# An antibody Fv against a DUF4351 domain-containing protein

Target, a DUF4351 domain-containing protein from Fimbriiglobus ruber: MEMTESQVVNEWISRGEARGRLVGRRQSLLRLLTKRFSGAVPDEVVRFINEQESPEVLDHWFDAAVEVYTFPQFLAVLKM

Starting Fv, with each chain numbered sequentially: VH: EVQLQESGPSLVKPSQTLSLTCSVTGDSVSSNVWSWIRKFPGNKLEYMGYIIQKGNTYYHPSLKSRISITRDTSKNQYYLQLNSVTTEDTATYYCASGDGSVWGAGTTVTVSS VL: DIVLTQSPATLSVTPGDSVSLSCRASQSVFFALHWYQQKSHESPRLLIKYISTRESGIPSRFSGSGSGTDFTLSINSVETEDFGMYFCQQTDEEPYTFGGGTKLEIK

Here is the predicted structure of the unmutated complex.
Amino acid sequence: MEMTESQVVNEWISRGEARGRLVGRRQSLLRLLTKRFSGAVPDEVVRFINEQESPEVLDHWFDAAVEVYTFPQFLAVLKM
Amino acid sequence: EVQLQESGPSLVKPSQTLSLTCSVTGDSVSSNVWSWIRKFPGNKLEYMGYIIQKGNTYYHPSLKSRISITRDTSKNQYYLQLNSVTTEDTATYYCASGDGSVWGAGTTVTVSS
Amino acid sequence: DIVLTQSPATLSVTPGDSVSLSCRASQSVFFALHWYQQKSHESPRLLIKYISTRESGIPSRFSGSGSGTDFTLSINSVETEDFGMYFCQQTDEEPYTFGGGTKLEIK
């Protein structure tokens, strides 16, 4: 059974909103890391963060980036 | 520009305490992570430990009973104490920023009778 | 403790040669693998952090690659100032550890 035209449009809007929330969270986390740890975030770490699809995990990583004192401590959280 | 310089004795007798100072210029000692690393004869490097901005420390497990890293914000210095040294503690000692981007010149310490 | 095994122990080359230095970890070190150069009578100098990110001021002839447990430092067209010791370091798990080093020497 095919979705109605209205159901297709509503699904596109919902996907766009979810994608926007992910992009925003990723960008905020990367900016925080740059400010806290003096310079560019390593390319491998940027890629790892940008591959995360869970807004809840990104929020957890952001909280960790506020709380830790060293970049290795932050990476330990990413690993979990 | 951040600069680090080690100072302390070059000769220490077995069973004594090795005490070293790292003088920090160009940054506050309380605003960064600071570490001690040593290099043994034969080119083996050992990460001894570090002190974080809050003042908490991490120590290598094999040194945990003998090591202390402290700081003095008024002098902008941080310190290494290593108790009960043996000839196996003979090494060049470096202070460094926590991320390894800045190192002192190193100070060679010989433990000998 | 995570053991880092560097090979070869010594690498003899002529200026202008390109070389690769190996570092193998006893377990995955995630992204936390770094490379240092140390010349005679000098302190270590950070070259590459987090596998492939060149430290500021390091010439582009130095590059890093690898993943998980196997890592490589590459030097394209070795210059006379490049001779010395090279160490890898992991900061994935405490205690942080260094490899045993590779000596790069003139043939």

All structures and binding effects here are model predictions, and experiments might show something different.

## The CDR3 loops and VH CDR1

What happens when VH glycine 98 to phenylalanine is combined with VL glutamate 93 to lysine?

Prediction: The modelled interface improves, and this mutant becomes the parent sequence, the best design so far, on which further swaps are made. VH Gly98 has no lasting contact, whereas phenylalanine lies against target Thr70 and Pro72, plausibly covering exposed surface. VL Glu93 only grazes target Lys79, and lysine finds no stable partner. VL Asp92 also loses its packing against Lys79. Neither swap can be credited alone.

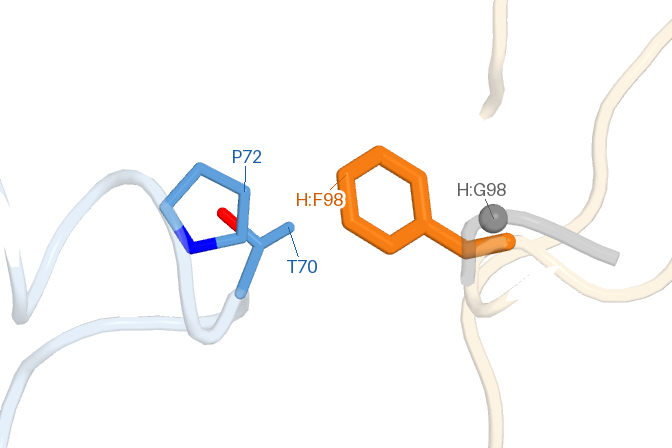
VH glycine 98 to phenylalanine beside target Thr70 and Pro72, with the old side chain gray, the new one orange and target residues blue. The close-ups each come from a single predicted structure, whose polar contacts are dashed; the text counts only contacts that most of the models share.

What follows from VH valine 33 to lysine with VL aspartate 92 to isoleucine?

Prediction: The pair is expected to enhance affinity, and both swaps join the parent sequence. VH Lys33 keeps valine's contact with target Thr70 and adds a hydrogen bond to the Tyr69 backbone. VL Ile92 trades a salt bridge with target Lys79 for packing against Leu75, Ala76 and Lys79, a patch whose helical nonpolar surface may suit it. VL Ser28 gains a backbone hydrogen bond to Lys79 and VL Thr91 meets target Pro72, while VH Gln53 leaves Tyr69.

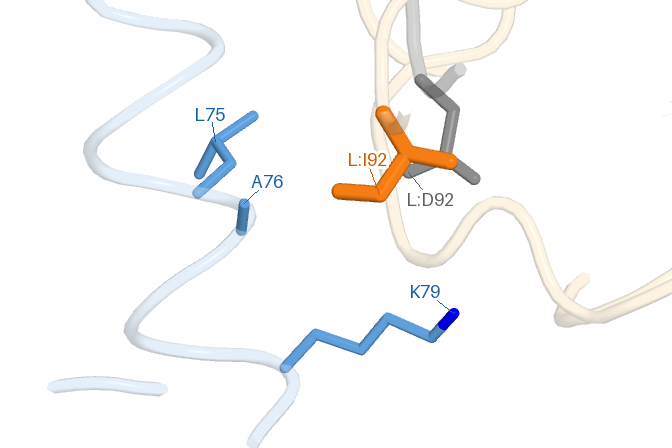
VL aspartate 92 to isoleucine beside target Leu75, Ala76 and Lys79.

How does VH phenylalanine 98 to tryptophan fare alongside VL threonine 91 to valine?

Prediction: This mutant is inferior by the score and is set aside. VH Trp98 touches target Thr70 and Pro72 as phenylalanine does, and VL Val91 keeps threonine's contact with Pro72. The larger ring thus finds no new partner, while VL Ile92 loses target Lys79. Either swap could have disturbed the fit.

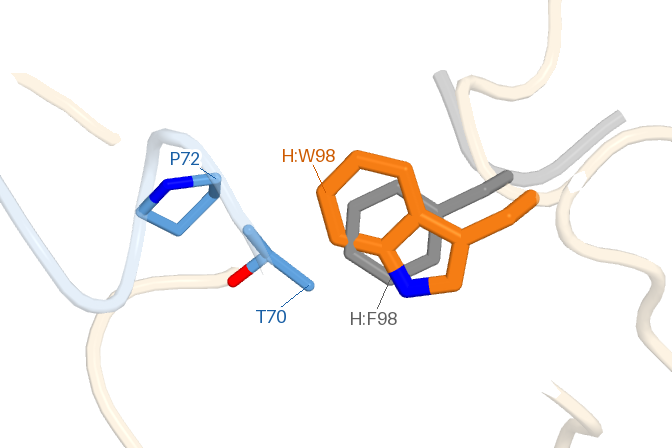
VH phenylalanine 98 to tryptophan beside target Thr70 and Pro72.

## VL CDR1 and CDR2

What is the effect of VL tyrosine 50 to phenylalanine plus VL isoleucine 51 to tyrosine?

Prediction: The modelled interface deteriorates sharply, so the parent sequence stays. There, VL Tyr50 rests against target Pro42, Phe71 and Leu75, and VL Ile51 against Glu44. The mutant cannot be placed reliably on the target, so its contacts are unknown. The missing hydroxyl at 50 or the added bulk at 51 could be responsible.

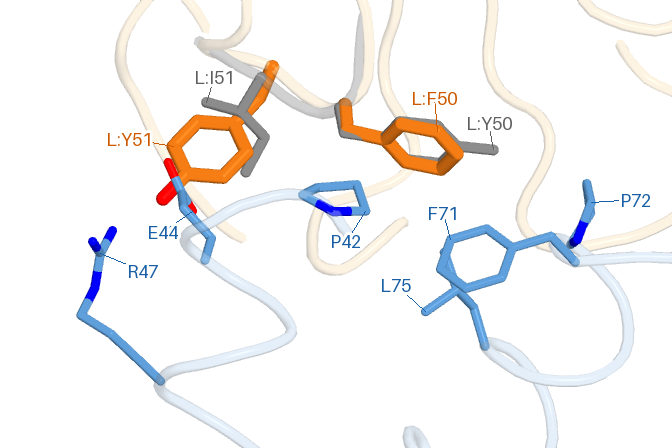
VL tyrosine 50 to phenylalanine and isoleucine 51 to tyrosine, overlaid on the parent's pose near target Pro42, Glu44, Phe71 and Leu75.

What about VL phenylalanine 30 to alanine with VL serine 52 to glutamine?

Prediction: These swaps are expected to reduce affinity greatly and are dropped. VL Phe30 spans target Phe48, Leu75, Leu78 and Lys79, and alanine holds none of them. VL Ser28 and Ile92 also lose Lys79. VL Gln52 retains serine's hydrogen bonding to target Glu44, adding packing and a backbone hydrogen bond. The likely lesson is that extra polar contact cannot pay for uncovering the hydrophobic patch.

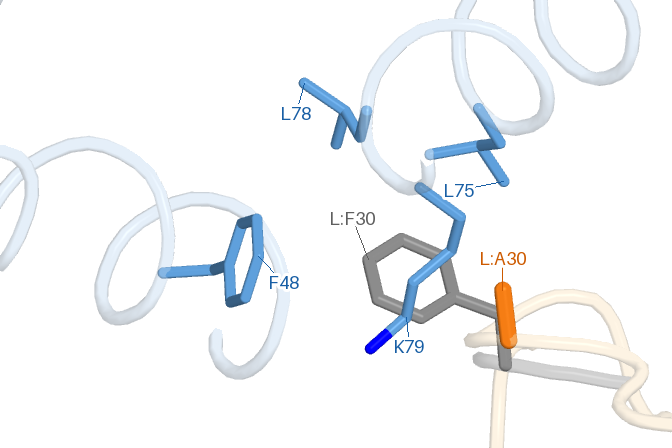
VL phenylalanine 30 to alanine beside target Phe48, Leu75, Leu78 and Lys79.

## Around the target's Tyr69 loop and across the VL face

What comes of VH tyrosine 50 to phenylalanine and VL serine 28 to glutamine?

Prediction: By the score, the mutant is inferior, and neither swap is kept. Both rings at VH 50 touch target Thr70, and the backbone hydrogen bond between VL 28 and target Lys79 survives. These unchanged contacts do not explain the decline.

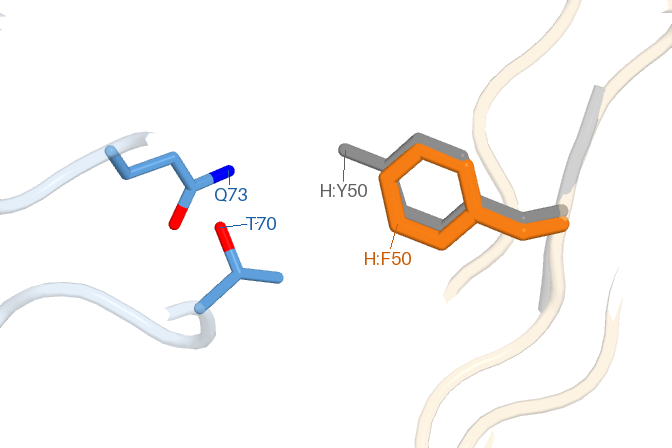
VH tyrosine 50 to phenylalanine beside target Thr70 and Gln73.

How does the Fv respond to VH isoleucine 52 to aspartate with VL proline 95 to aspartate?

Prediction: A large reduction in affinity is expected, and the parent sequence stands. VH Ile52 lies against target Tyr69, while VL Pro95 has no persistent target contact. No dependable binding arrangement emerges for the mutant. A carboxylate is a poor substitute for a greasy side chain beside an aromatic ring, but removing proline might also loosen VL CDR3.

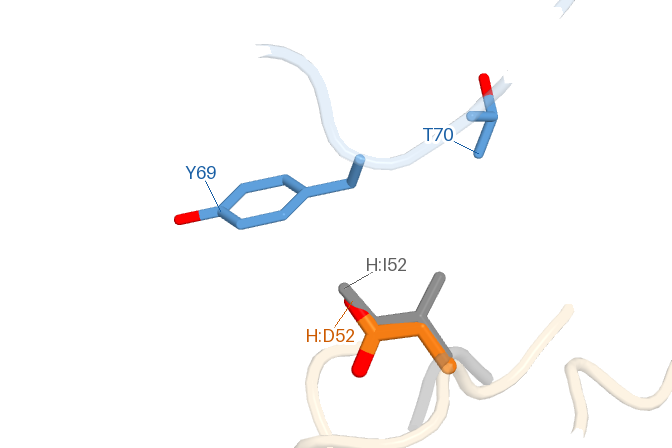
VH isoleucine 52 to aspartate, overlaid on the parent's pose near target Tyr69 and Thr70.

What results from VL phenylalanine 31 to leucine together with VL tyrosine 96 to phenylalanine?

Prediction: The modelled interface deteriorates, so both swaps are left behind. VL Phe31 covers target Glu44, Val45 and Phe48, but leucine misses Phe48, and neighbouring VL Phe30 loses Leu75. VL Phe96 settles against target Pro72, whereas tyrosine only brushes Thr70 and Pro72. Thinner coverage of the hydrophobic patch may outweigh that gain.

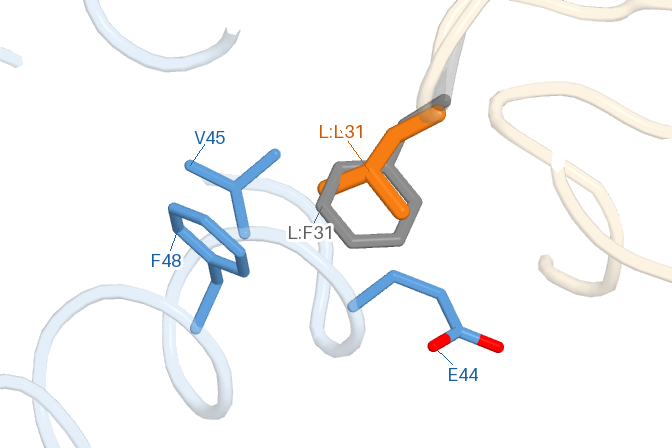
VL phenylalanine 31 to leucine beside target Glu44, Val45 and Phe48.

What does VH tyrosine 50 to asparagine do on its own?

Prediction: It is far inferior by the score and is not retained. Tyrosine leans on target Thr70, and with asparagine the model cannot settle on a placement. This single swap shows that the position matters, probably because a short amide cannot replace the ring's broad surface.

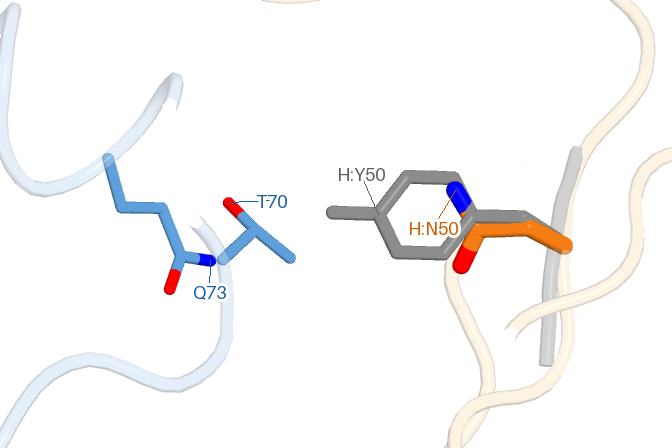
VH tyrosine 50 to asparagine, overlaid on the parent's pose near target Thr70 and Gln73.

And VH isoleucine 52 to alanine?

Prediction: The modelled interface deteriorates severely, leaving the parent sequence in place. Isoleucine meets target Tyr69, whereas the alanine mutant has no trustworthy docking. Alanine adds no charge, so lost nonpolar bulk seems sufficient to do the damage, which would also fit the aspartate mutant.

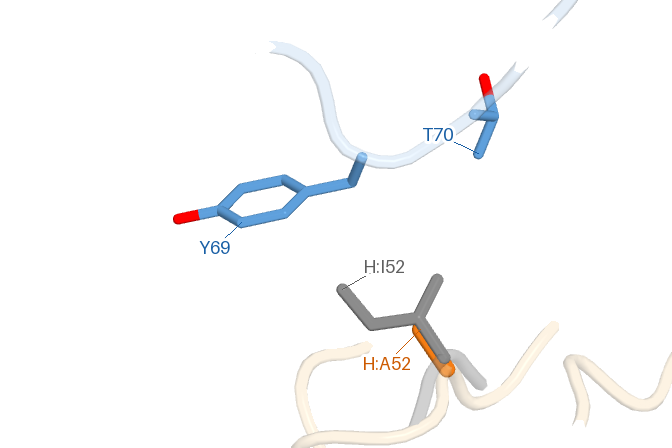
VH isoleucine 52 to alanine, overlaid on the parent's pose near target Tyr69 and Thr70.

How do VL serine 28 to glutamate and VL threonine 53 to methionine perform together?

Prediction: They are expected to reduce affinity substantially and are discarded. In the parent sequence, VL Ser28 has its backbone hydrogen bond with target Lys79, and VL Thr53 just skims Pro42. Glutamate near a lysine might look attractive, yet the mutant's position on the target is uncertain. The contacts leave the cause unresolved.

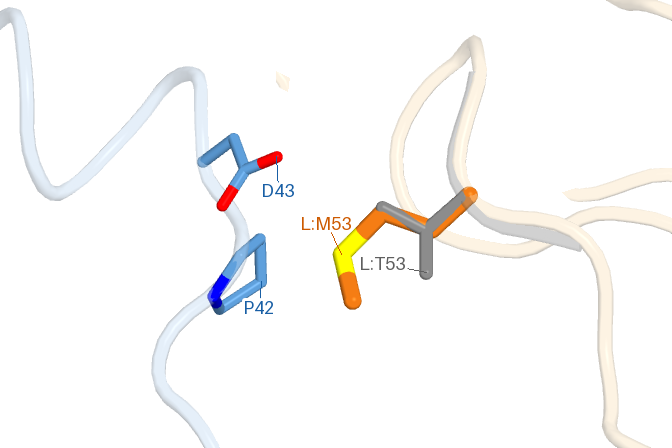
VL threonine 53 to methionine, overlaid on the parent's pose near target Pro42 and Asp43.

What happens with VH tyrosine 50 to serine plus VH phenylalanine 98 to histidine?

Prediction: The mutant is markedly inferior by the score and goes no further. Both original rings contact target Thr70, and VH Phe98 also covers Pro72. With smaller, polar replacements, the complex cannot be modelled convincingly. Serine may share asparagine's shortcoming at VH 50, so histidine's own effect remains unknown.

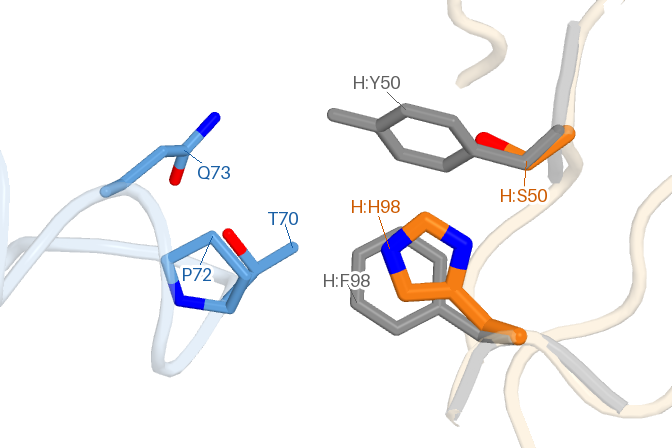
VH phenylalanine 98 to histidine and tyrosine 50 to serine, overlaid on the parent's pose near target Thr70, Pro72 and Gln73.

## VL against the target's C-terminal helix

What is the result of VL phenylalanine 30 to isoleucine with VL isoleucine 51 to arginine?

Prediction: The modelled interface deteriorates greatly, and the parent sequence is unchanged. VL Ile30 touches target Met80 instead of Phe48, Leu75, Leu78 and Lys79. VL Phe31 shifts from Phe48 to Leu75 and Met80, while VL Ser28 and Ile92 lose Lys79. VL Arg51 replaces packing against target Glu44 with a salt bridge, which apparently cannot offset this rearrangement.

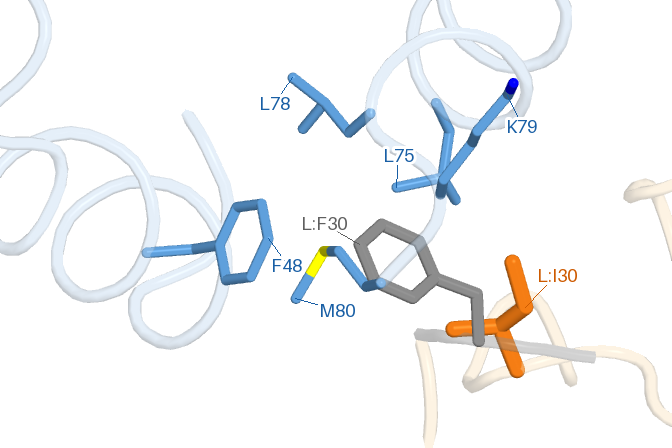
VL phenylalanine 30 to isoleucine beside target Phe48, Leu75, Leu78, Lys79 and Met80.

What does VL phenylalanine 30 to tyrosine do alone?

Prediction: A steep reduction in affinity is expected, so phenylalanine stays. Its ring sits among target Phe48, Leu75, Leu78 and Lys79, but the tyrosine mutant yields no reliable bound structure. The added hydroxyl may be crowded or buried without a partner. Together with alanine and isoleucine, this suggests a site selective for both shape and nonpolar character.

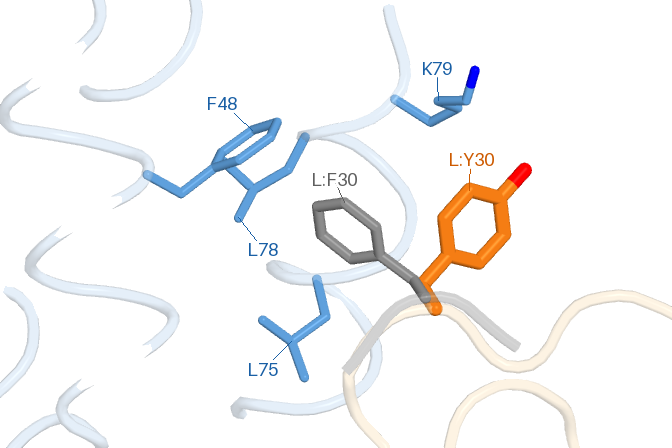
VL phenylalanine 30 to tyrosine, overlaid on the parent's pose near target Phe48, Leu75, Leu78 and Lys79.

What does VL threonine 91 to leucine do alone?

Prediction: This mutant is superior by the score and becomes the parent sequence. Both residues contact target Pro72, so the gain involves no new partner. Leucine's longer, nonpolar side chain may fit the proline ring more closely. The earlier valine is shorter and came with a second swap, so it does not contradict this reading.

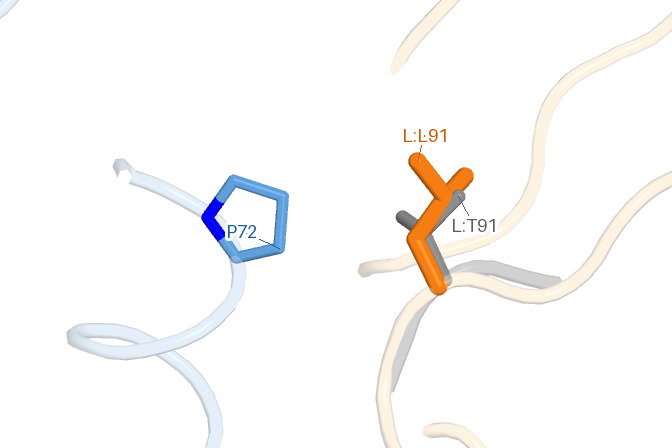
VL threonine 91 to leucine beside target Pro72.

## The whole interface

The best design carries VH Lys33 and Phe98 with VL Leu91, Ile92 and Lys93. It is far superior to the start by the score, and its interface is modelled with confidence.

Final Fv: VH: EVQLQESGPSLVKPSQTLSLTCSVTGDSVSSNKWSWIRKFPGNKLEYMGYIIQKGNTYYHPSLKSRISITRDTSKNQYYLQLNSVTTEDTATYYCASFDGSVWGAGTTVTVSS VL: DIVLTQSPATLSVTPGDSVSLSCRASQSVFFALHWYQQKSHESPRLLIKYISTRESGIPSRFSGSGSGTDFTLSINSVETEDFGMYFCQQLIKEPYTFGGGTKLEIK

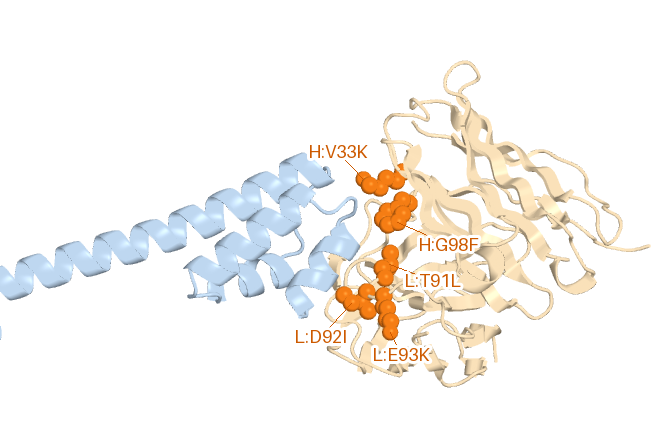
The final complex, with the target pale blue, the binder pale orange and side chains that differ from the start as orange spheres.

The predictions favor close, largely nonpolar coverage of this target. On its helices, that means phenylalanine at VL 30 over Phe48, Leu75, Leu78 and Lys79, phenylalanine at VL 31 over Glu44, Val45 and Phe48, and tyrosine at VL 50 over Pro42, Phe71 and Leu75. Aliphatic side chains suit VL 91 against Pro72, specifically leucine, and VL 92 against Leu75, Ala76 and Lys79, where isoleucine serves.

Around the target's loop, they favor isoleucine at VH 52 against Tyr69, tyrosine at VH 50 and lysine at VH 33 against Thr70, and phenylalanine at VH 98 across Thr70 and Pro72. Hydrogen bonds from VL Ser52 to target Glu44 and, through backbone, from VL Ser28 to target Lys79 complete the interface.

The clearest things to avoid, each shown by a single swap, are a hydroxyl on the VL 30 ring, a short polar residue at VH 50 and a truncated side chain at VH 52. Paired swaps also argue against giving up the rings at VL 30 and 31, and extra polar contacts with target Glu44 do not rescue mutants that lose VL Phe30.